# Shaping an antibody Fv against Pandoraea acylphosphatase

Target, acylphosphatase from Pandoraea: MTATWQVVVHGRVQGIGYRAACVAEARRIGLSGWVRNRRDGSVEAIAHGEAAQLLALCEWMRQGPPGAQVSSCDIDKAWVAELPLKDFEQRASI

Starting Fv, numbered sequentially along each chain: VH: QVQLVQSGAEVKKPGSSVKVSCKSSGGSLKNYPISWVRQAPGQGLDWMGGILASYGTAAYAQKFQGRVTISADIFSNTAYMELNSLTSEDTAVYFCARHAPYYDVNFIDVWGQGTTVTVSS VL: QSALTQPPAVSGTPGQRVTISCSGSDSIYIDFRVNWYQQFPGTAPKLLIYSNKPNSSVVPDRFSGSKSGTSASLAISGLQSEDEAEYYCAAGDINTEGVVFGGGTQLTVL

This is the structural model for those sequences.
Amino acid sequence: MTATWQVVVHGRVQGIGYRAACVAEARRIGLSGWVRNRRDGSVEAIAHGEAAQLLALCEWMRQGPPGAQVSSCDIDKAWVAELPLKDFEQRASI
Amino acid sequence: QVQLVQSGAEVKKPGSSVKVSCKSSGGSLKNYPISWVRQAPGQGLDWMGGILASYGTAAYAQKFQGRVTISADIFSNTAYMELNSLTSEDTAVYFCARHAPYYDVNFIDVWGQGTTVTVSS
Amino acid sequence: QSALTQPPAVSGTPGQRVTISCSGSDSIYIDFRVNWYQQFPGTAPKLLIYSNKPNSSVVPDRFSGSKSGTSASLAISGLQSEDEAEYYCAAGDINTEGVVFGGGTQLTVL
């Protein structure tokens, strides 16, 4: 059963290559979706796939790439998403 | 200010069905998921299922799968929950609850007043 | 029972600070955004905290949420008699699209 999750990490997570690393990791796991920076300094991912794949991404996101200092990781279930069924990409910051 | 107004209390026999309505006033339910949550006497909150009317697909808790049907009508701005094959263990207060819009964080921000369903012979 | 475990009861005296815990089972992450609901007898629940922040300016600042490791907490400082209620944590469930509620905590103000 597939699902779509929103994952938001806070801490020292921007300006260190987090989004690029997240794209690479999500693609390796086999998830579709996207990642972006938010103005509050957080990094937000929307990811779609199987629960095991989604949990694997969340485990990775708690660590992040070298240089990341993740202070919190918040997960929500998304009810409906415009799903990028084909790949995982970086999106414009907001 | 958005309000959820539910249909009135019901007394049902075992083996029958109940359908509870939940009308949104003061705002459309189109882009706001609606959940159904029940509370048996002296018990906690038990999520039954939910629907996003603009998408049309309902999700159900596993323990209610096959007995519950959740629907919504954007035209009447009303969500519905129908529970079949009632037993005395289904005696509870049934709440509808509106989430934040589907494109935002997923939390419940508005609750209906509750509908008491009593199942007795 | 619930994948989210709360103590069944907590008590305190007026003016004190109390906390209500909410923890996942052994295999369940509490990393799902945890919300808190307040319910008075005979009424519908109402949203108190989304994530670790008060829902709106109408929720007193003395209510706060926090999350650490596999658990979340609701803290109530300056306890008042009107805080006597049932409190529920809620989060997403790994196995469904739905919401999981904790078992509830009855707060008594002595």
């Amino acid at each position: 059963m597939t699902a779509t999750w929103q994952v938001v990490v806070h801490g020292r997570v921007q300006g260190i290559g987090y989004r690029a690393a997240c794209v690479a990791e999500a693609r390796r796991i086999g998830l579709s979706g996207w990642v972006r920076n938010r103005r509050d300094g957080s990094v937000e991912a929307i990811a779609h796939g199987e629960a095991a794949q989604l949990l694997a991404l969340c485990e990775w996101m708690r660590q992040g790439p070298p240089g990341a200092q993740v202070s919190s990781c918040d997960i929500d279930k998304a009810w409906v998403a415009e799903l990028p069924l084909k790949d995982f990409e970086q999106r414009a910051s907001i | 200010q958005v309000q959820l107004v539910q249909s009135g209390a019901e007394v049902k026999k075992p083996g029958s069905s109940v359908k509870v309505s939940c009308k949104s006033s003061g705002g459309s339910l189109k882009n706001y998921p609606i959940s159904w949550v029940r509370q048996a006497p002296g018990q906690g909150l038990d999520w039954m299922g939910g629907i996003l009317a603009s998408y049309g697909t309902a999700a159900y808790a596993q323990k209610f799968q096959g007995r519950v049907t959740i629907s919504a009508d954007i035209f009447s701005n009303t969500a519905y929950m129908e529970l079949n094959s009632l037993t005395s263990e289904d005696t509870a207060v049934y709440f509808c609850a509106r989430h934040a819009p589907y494109y935002d964080v997923n939390f419940i921000d508005v609750w209906g007043q509750g509908t008491t369903v009593t199942v007795s012979s | 029972q619930s994948a989210l475990t709360q103590p069944p009861a907590v008590s305190g005296t007026p003016g004190q600070r109390v906390t209500i815990s909410c923890s996942g089972s052994d295999s369940i992450y509490i990393d799902f955004r945890v919300n808190w609901y307040q319910q008075f007898p005979g009424t519908a629940p109402k949203l108190l905290i989304y994530s670790n922040k008060p829902n709106s300016s109408v929720v007193p600042d003395r209510f706060s949420g926090s999350k650490s490791g596999t658990s979340a907490s609701l803290a109530i400082s300056g306890l008042q008699s009107e805080d006597e209620a049932e409190y529920y944590c809620a989060a997403g469930d790994i196995n469904t699209e739905g919401v999981v509620f904790g078992g509830g905590t009855q707060l008594t103000v002595l």

The structures and binding outcomes below are in silico predictions from a model, not measurements.

## Nonpolar contacts of VH and CDR-L3

The starting Fv is the initial working design. The first mutant combines VH Leu52Asn with VL Ile94Lys. Leu52 grazes the target's Val80, while Ile94 rests against its Trp5 and Leu55. Predicted binding is much weaker, and the pair is dropped. No reliable pose emerges, but putting a charge beside that greasy patch is a plausible cost.

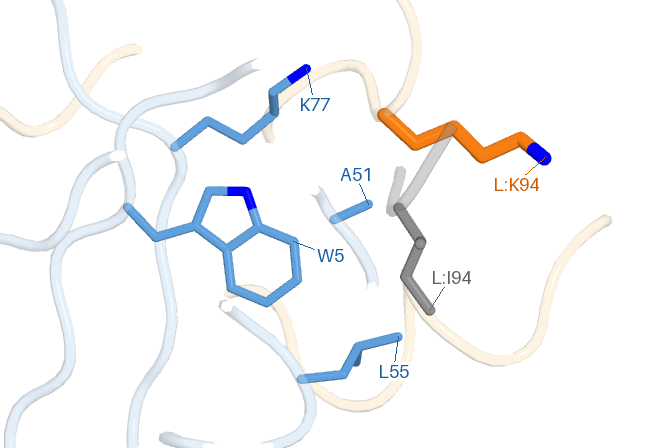
VL Ile94Lys near target Trp5, Leu55 and Lys77, with the old side chain gray, the new one orange and target residues blue. Here and below, any dashes link polar atoms that lie close in one sampled model; the text goes by what most predictions agree on, which may be fewer bonds.

VH Pro33Ser and Leu52Phe change residues that meet the target's Trp79 and Val80, respectively. This mutant ranks far lower, with an uncertain pose. Serine may offer the tryptophan too little nonpolar surface, or phenylalanine may crowd its neighbors.

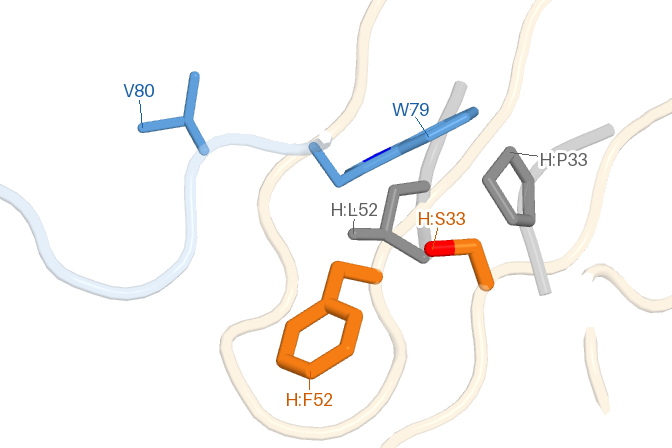
VH Pro33Ser and Leu52Phe beside target Trp79 and Val80.

## CDR-L1 and the surrounding loops

VL Asp31 forms a salt bridge with the target's Arg62 and a backbone hydrogen bond with its Ile75. VL Phe32 lies against target Trp5, Ile75 and Lys77. Asp31Glu with Phe32Asp is predicted to be strongly deleterious. The model cannot place this mutant confidently, though a carboxylate seems a poor substitute for a ring among nonpolar groups.

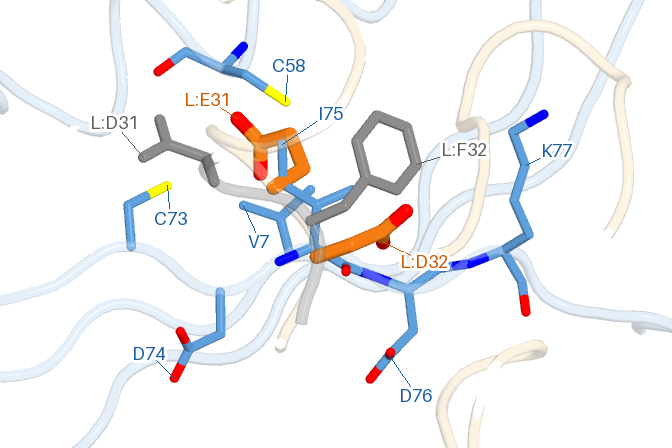
VL Asp31Glu and Phe32Asp, overlaid on the earlier pose, near target Cys73, Ile75 and Lys77.

VL Phe32Tyr adds a hydroxyl to that ring, and VL Gly92Glu replaces a residue that just brushes the target's Lys77. Together they are predicted to diminish binding sharply. With no dependable pose, it is unclear which addition is hard to accommodate.

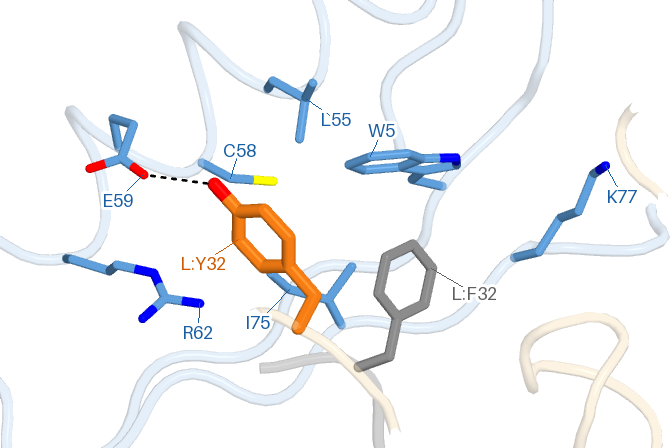
VL Phe32Tyr among target Trp5, Leu55, Ile75 and Lys77.

Next come VH Gly50Asp, at the edge of the target's Trp79, and VL Ser51Gln, at a position without lasting target contact. The mutant is predicted to bind more weakly. Its placement is uncertain, but aspartate may bring unwelcome bulk and charge near the tryptophan.

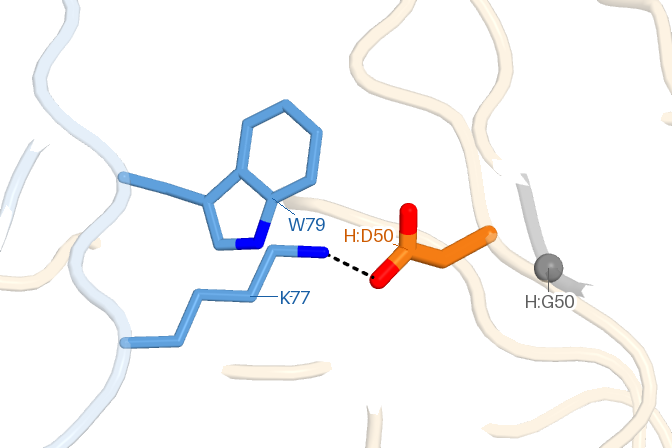
VH Gly50Asp near target Lys77 and Trp79.

VL Arg33Asp reverses the charge of a residue that forms salt bridges with the target's Asp74 and Asp76 and a backbone hydrogen bond with its Ile75. Predicted binding is far weaker. No trustworthy pose results, and the likely cause is that attraction to the target's aspartates has become repulsion.

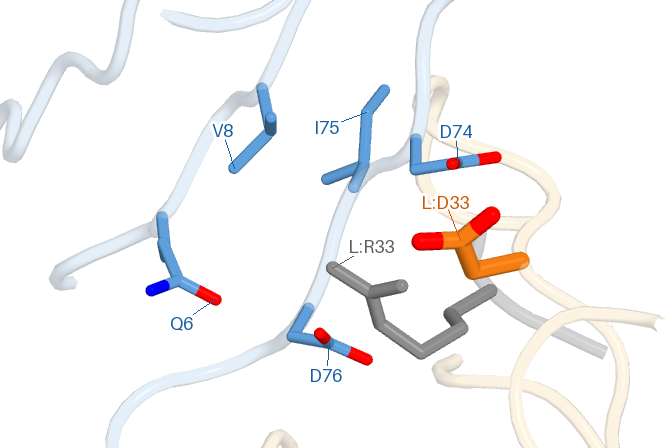
VL Arg33Asp, overlaid on the earlier pose, facing target Asp74, Ile75 and Asp76.

VL Asp31Asn neutralizes the partner of target Arg62, while VL Phe32Leu removes the ring beside target Trp5 and Ile75. The pair ranks much lower and leaves the pose unresolved. Both substitutions resemble the originals, yet charge and aromatic shape may each matter here.

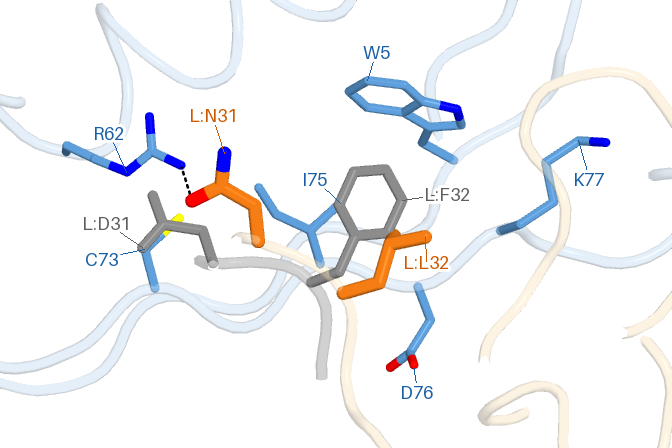
VL Asp31Asn and Phe32Leu near target Trp5, Arg62 and Ile75.

VH Ile51Met and Leu52Arg alter residues that lightly touch the target's Trp79 and Val80, respectively. The combination is predicted to be deleterious. Those faint contacts do not explain the loss, and the new pose is too uncertain to help.

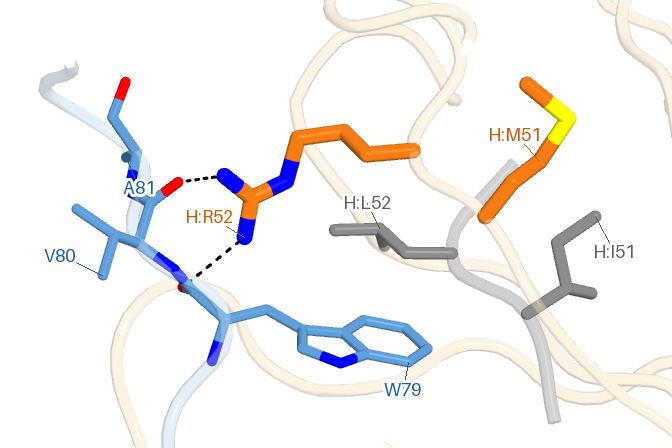
VH Ile51Met and Leu52Arg near target Trp79, Val80 and Ala81.

VL Phe32Leu now appears alone, changing the contact with target Trp5, Ile75 and Lys77. It is predicted to bind more weakly, again without a firm pose. Hydrophobicity alone seems insufficient, perhaps because a flat ring fills this site better. The loss is smaller than with Asp31Asn included, suggesting that the charge of VL Asp31 also contributes.

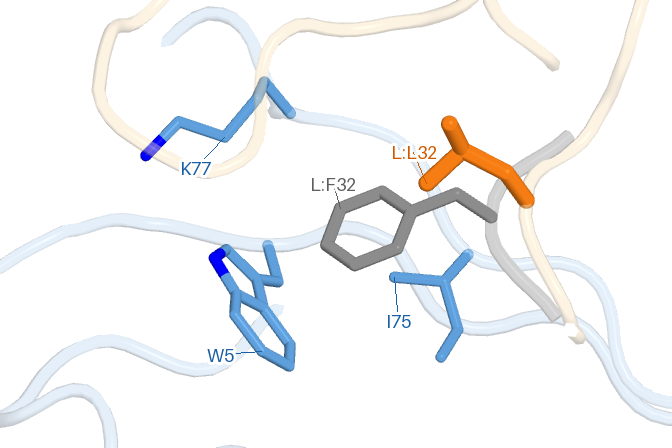
VL Phe32Leu against target Trp5, Ile75 and Lys77.

## CDR-L2, CDR-L1 and the surroundings of target Trp79

VL Ser51Thr adds a methyl group at a position with no persistent target contact. It is predicted to be neutral and is not adopted. Threonine also stays clear of the target, which probably explains the tolerance. Elsewhere, VH Tyr55 picks up a contact with target Ala81.

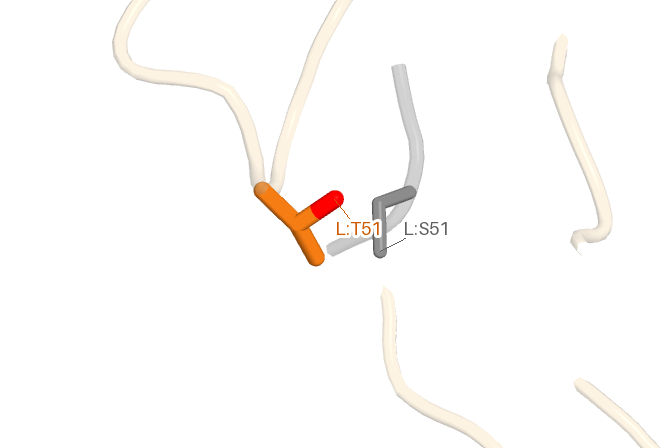
VL Ser51Thr, with the old binder overlaid on the new pose and no target residue close enough to draw.

VH Pro33Asp and Gly50Leu both affect the target's Trp79, which the proline leans on and the glycine only skims. This mutant ranks far lower. Its pose is unreliable, but lost nonpolar contact, crowding or both could be responsible.

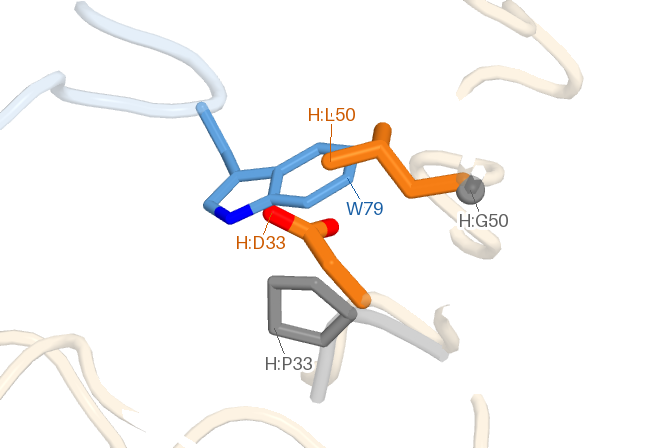
VH Pro33Asp and Gly50Leu, overlaid on the earlier pose, beside target Trp79.

VH Gly50Ile places a branched side chain near target Trp79, and VL Asp31Thr removes the charge paired with target Arg62. Weaker binding is predicted. Either mutation could contribute, and no convincing pose distinguishes them.

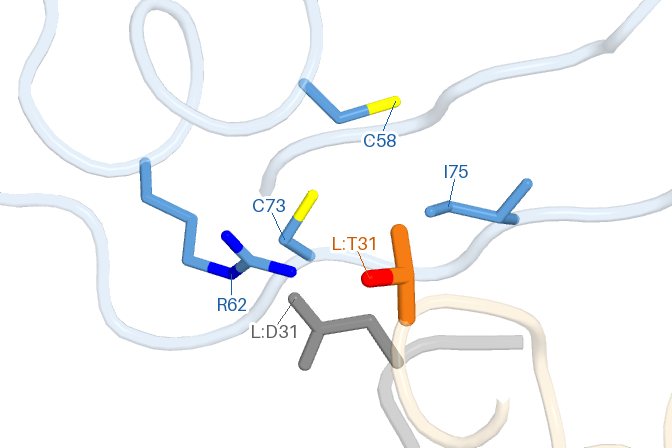
VL Asp31Thr, overlaid on the earlier pose, near target Arg62, Cys73 and Ile75.

VH Gly50Ser makes a small addition at the same marginal contact with target Trp79. It is predicted to diminish binding, and the model settles on no clear pose. Since every mutant replacing this glycine ranks lower, the position may lack room for a side chain or need glycine's backbone freedom.

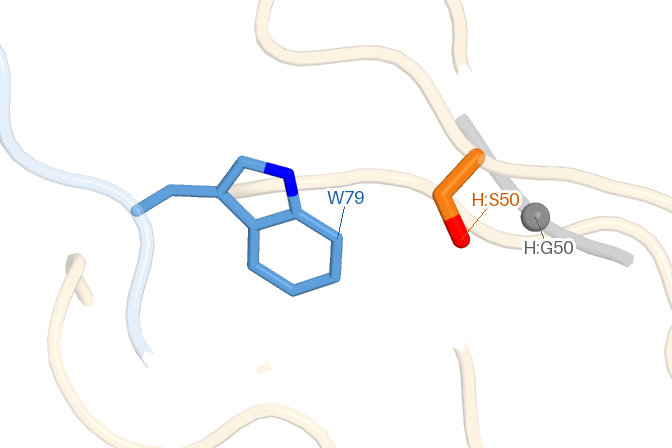
VH Gly50Ser beside target Trp79.

VL Phe32Pro replaces the ring against target Trp5, Ile75 and Lys77, accompanied by the outlying VL Ser51Thr. The pair is predicted to be strongly deleterious, with no credible pose. Because Ser51Thr is neutral alone, proline is the likely cause: it removes aromatic surface and could distort the loop. The working design is still the starting Fv.

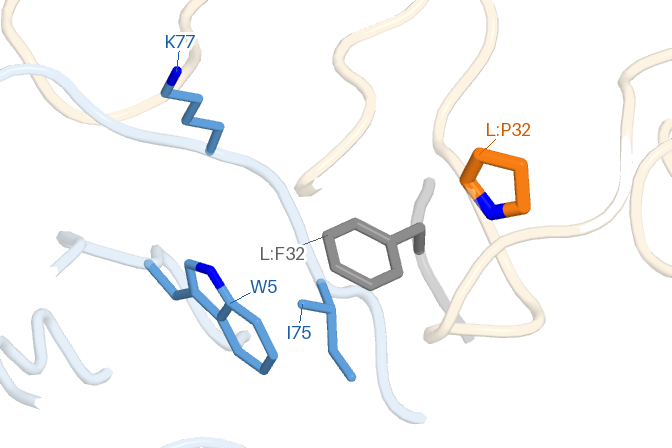
VL Phe32Pro near target Trp5, Ile75 and Lys77.

## CDR-H3 along the target's strand

This mutant carries VH Asp104Thr and Asn106Thr. Asp104 has no stable target contact, whereas Asn106 hydrogen-bonds to the target's Trp79 and the backbone of its Lys77. The pair is predicted to boost binding and becomes the working design.

Thr104 makes a backbone hydrogen bond to target Trp79, and Thr106 touches and hydrogen-bonds to target Asp76. VH Tyr103 and Val105 now pair backbone to backbone with target Trp79 and Lys77, respectively. VH Trp47 also meets Trp79, while VL Arg33 loses its close packing with Asp76. Threonine favors extended backbones and may help the loop lie along the target's strand. Removing a negative charge near Asp76 could help too, but neither mutation is tested alone.

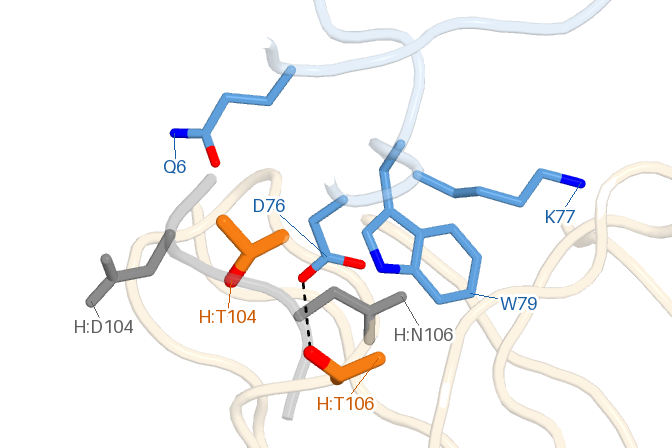
VH Asp104Thr and Asn106Thr along target Gln6, Asp76, Lys77 and Trp79.

VH Tyr103Ile and Val105Pro alter those backbone-paired residues. Tyr103 also contacts the target's Gln6 and Ile46 and hydrogen-bonds to its Arg36 and Glu44. Val105 lies against target Lys77, Ala78 and Trp79. The mutant ranks lower than the working design and is set aside.

Ile103 makes only glancing contacts, Pro105 touches target Asp76 and Lys77, and both backbone pairings disappear. New VL contacts with target Leu55, Asp74 and Asp76 apparently do not compensate. The chemistry offers an explanation: proline lacks a backbone NH to donate, and isoleucine lacks tyrosine's reach and hydroxyl.

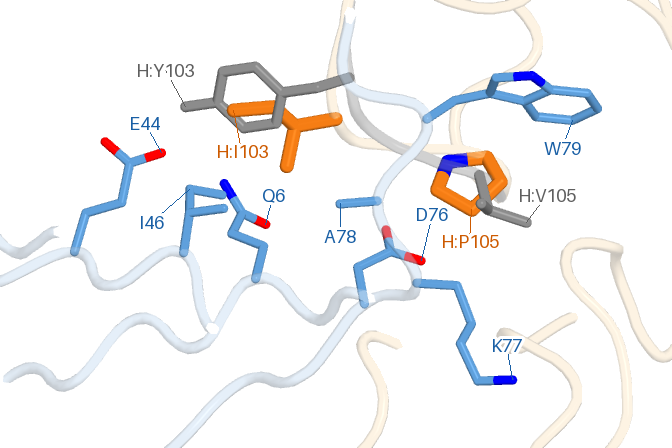
VH Tyr103Ile and Val105Pro near target Gln6, Glu44, Ile46, Lys77 and Trp79.

## CDR-L3 around target Lys77

In the working design, VL Gly92 has no consistent target contact, and VL Glu97 grazes the target's Lys77. Gly92Ala with Glu97Asp is predicted to bind more tightly, so both are carried forward. Ala92 now rests against Lys77, Asp97 makes no lasting contact, and VL Arg33 gains packing with target Asp74. A methyl group may fill a small gap that would not suit the earlier glutamate, although Glu97Asp could share the credit.

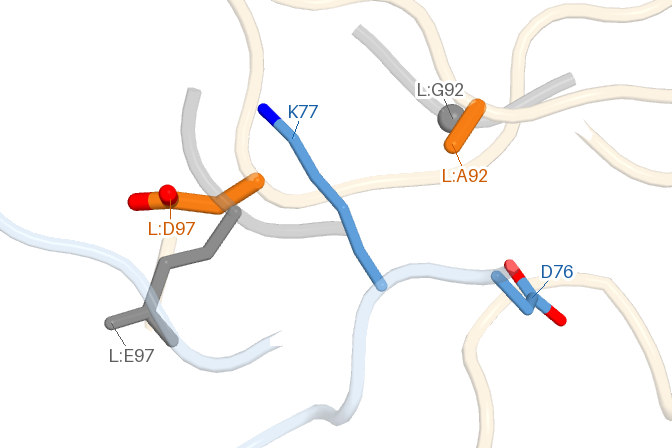
VL Gly92Ala and Glu97Asp near target Asp76 and Lys77.

VL Thr96Ser trims a methyl group from a residue whose backbone hydrogen-bonds to the target's Lys77. The mutation is predicted to be beneficial and joins the working design. Serine keeps the same bond, so the contacts do not explain the gain.

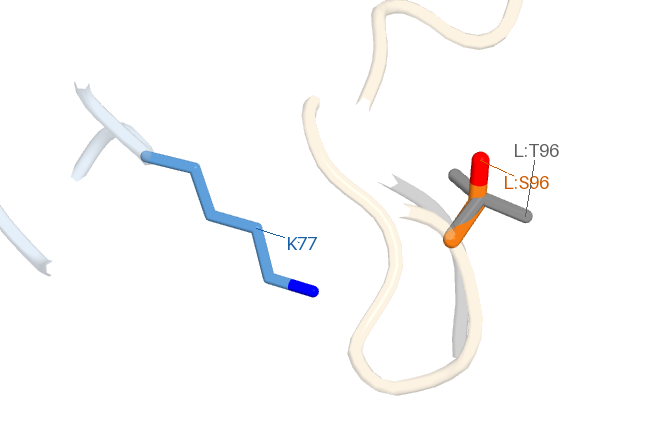
VL Thr96Ser beside target Lys77.

## What the target asks of a binder

The best design carries VH Asp104Thr and Asn106Thr with VL Gly92Ala, Thr96Ser and Glu97Asp. It ranks far higher than the starting Fv, and its predicted interface is moderately confident.

Final Fv: VH: QVQLVQSGAEVKKPGSSVKVSCKSSGGSLKNYPISWVRQAPGQGLDWMGGILASYGTAAYAQKFQGRVTISADIFSNTAYMELNSLTSEDTAVYFCARHAPYYTVTFIDVWGQGTTVTVSS VL: QSALTQPPAVSGTPGQRVTISCSGSDSIYIDFRVNWYQQFPGTAPKLLIYSNKPNSSVVPDRFSGSKSGTSASLAISGLQSEDEAEYYCAAADINSDGVVFGGGTQLTVL

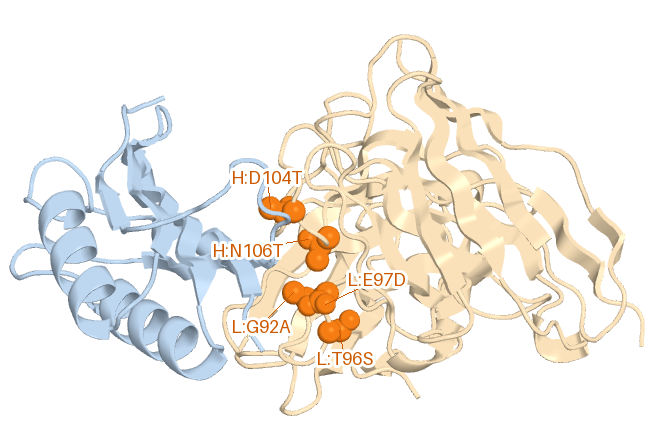
The final complex, with the target pale blue, the binder pale orange and side chains that differ from the start as orange spheres.

The predictions favor a binder that follows the target from Asp74 to Trp79, making backbone hydrogen bonds through VL Asp31 and Arg33 and VH Tyr103 and Val105. They favor complementary charges, with VL Asp31 opposite target Arg62 and VL Arg33 opposite target Asp74 and Asp76. Threonines at VH 104 and 106 supply further hydrogen bonds to that Asp76.

The modelled interface also prefers phenylalanine at VL 32, against target Trp5 and Ile75, and nonpolar neighbors for target Trp79, including VH Pro33 and Leu52. Around target Lys77, it favors small side chains at VL 92 and 96, with backbone hydrogen bonds from VL Asp93, Ile94 and Ser96.

The predictions argue against reversing the charge at VL 33, replacing VL Phe32 or adding a side chain at VH 50. More tentatively, since the evidence comes from paired mutations, they discourage neutralizing VL Asp31, putting charges into nonpolar contacts or interrupting the CDR-H3 backbone pairing with proline.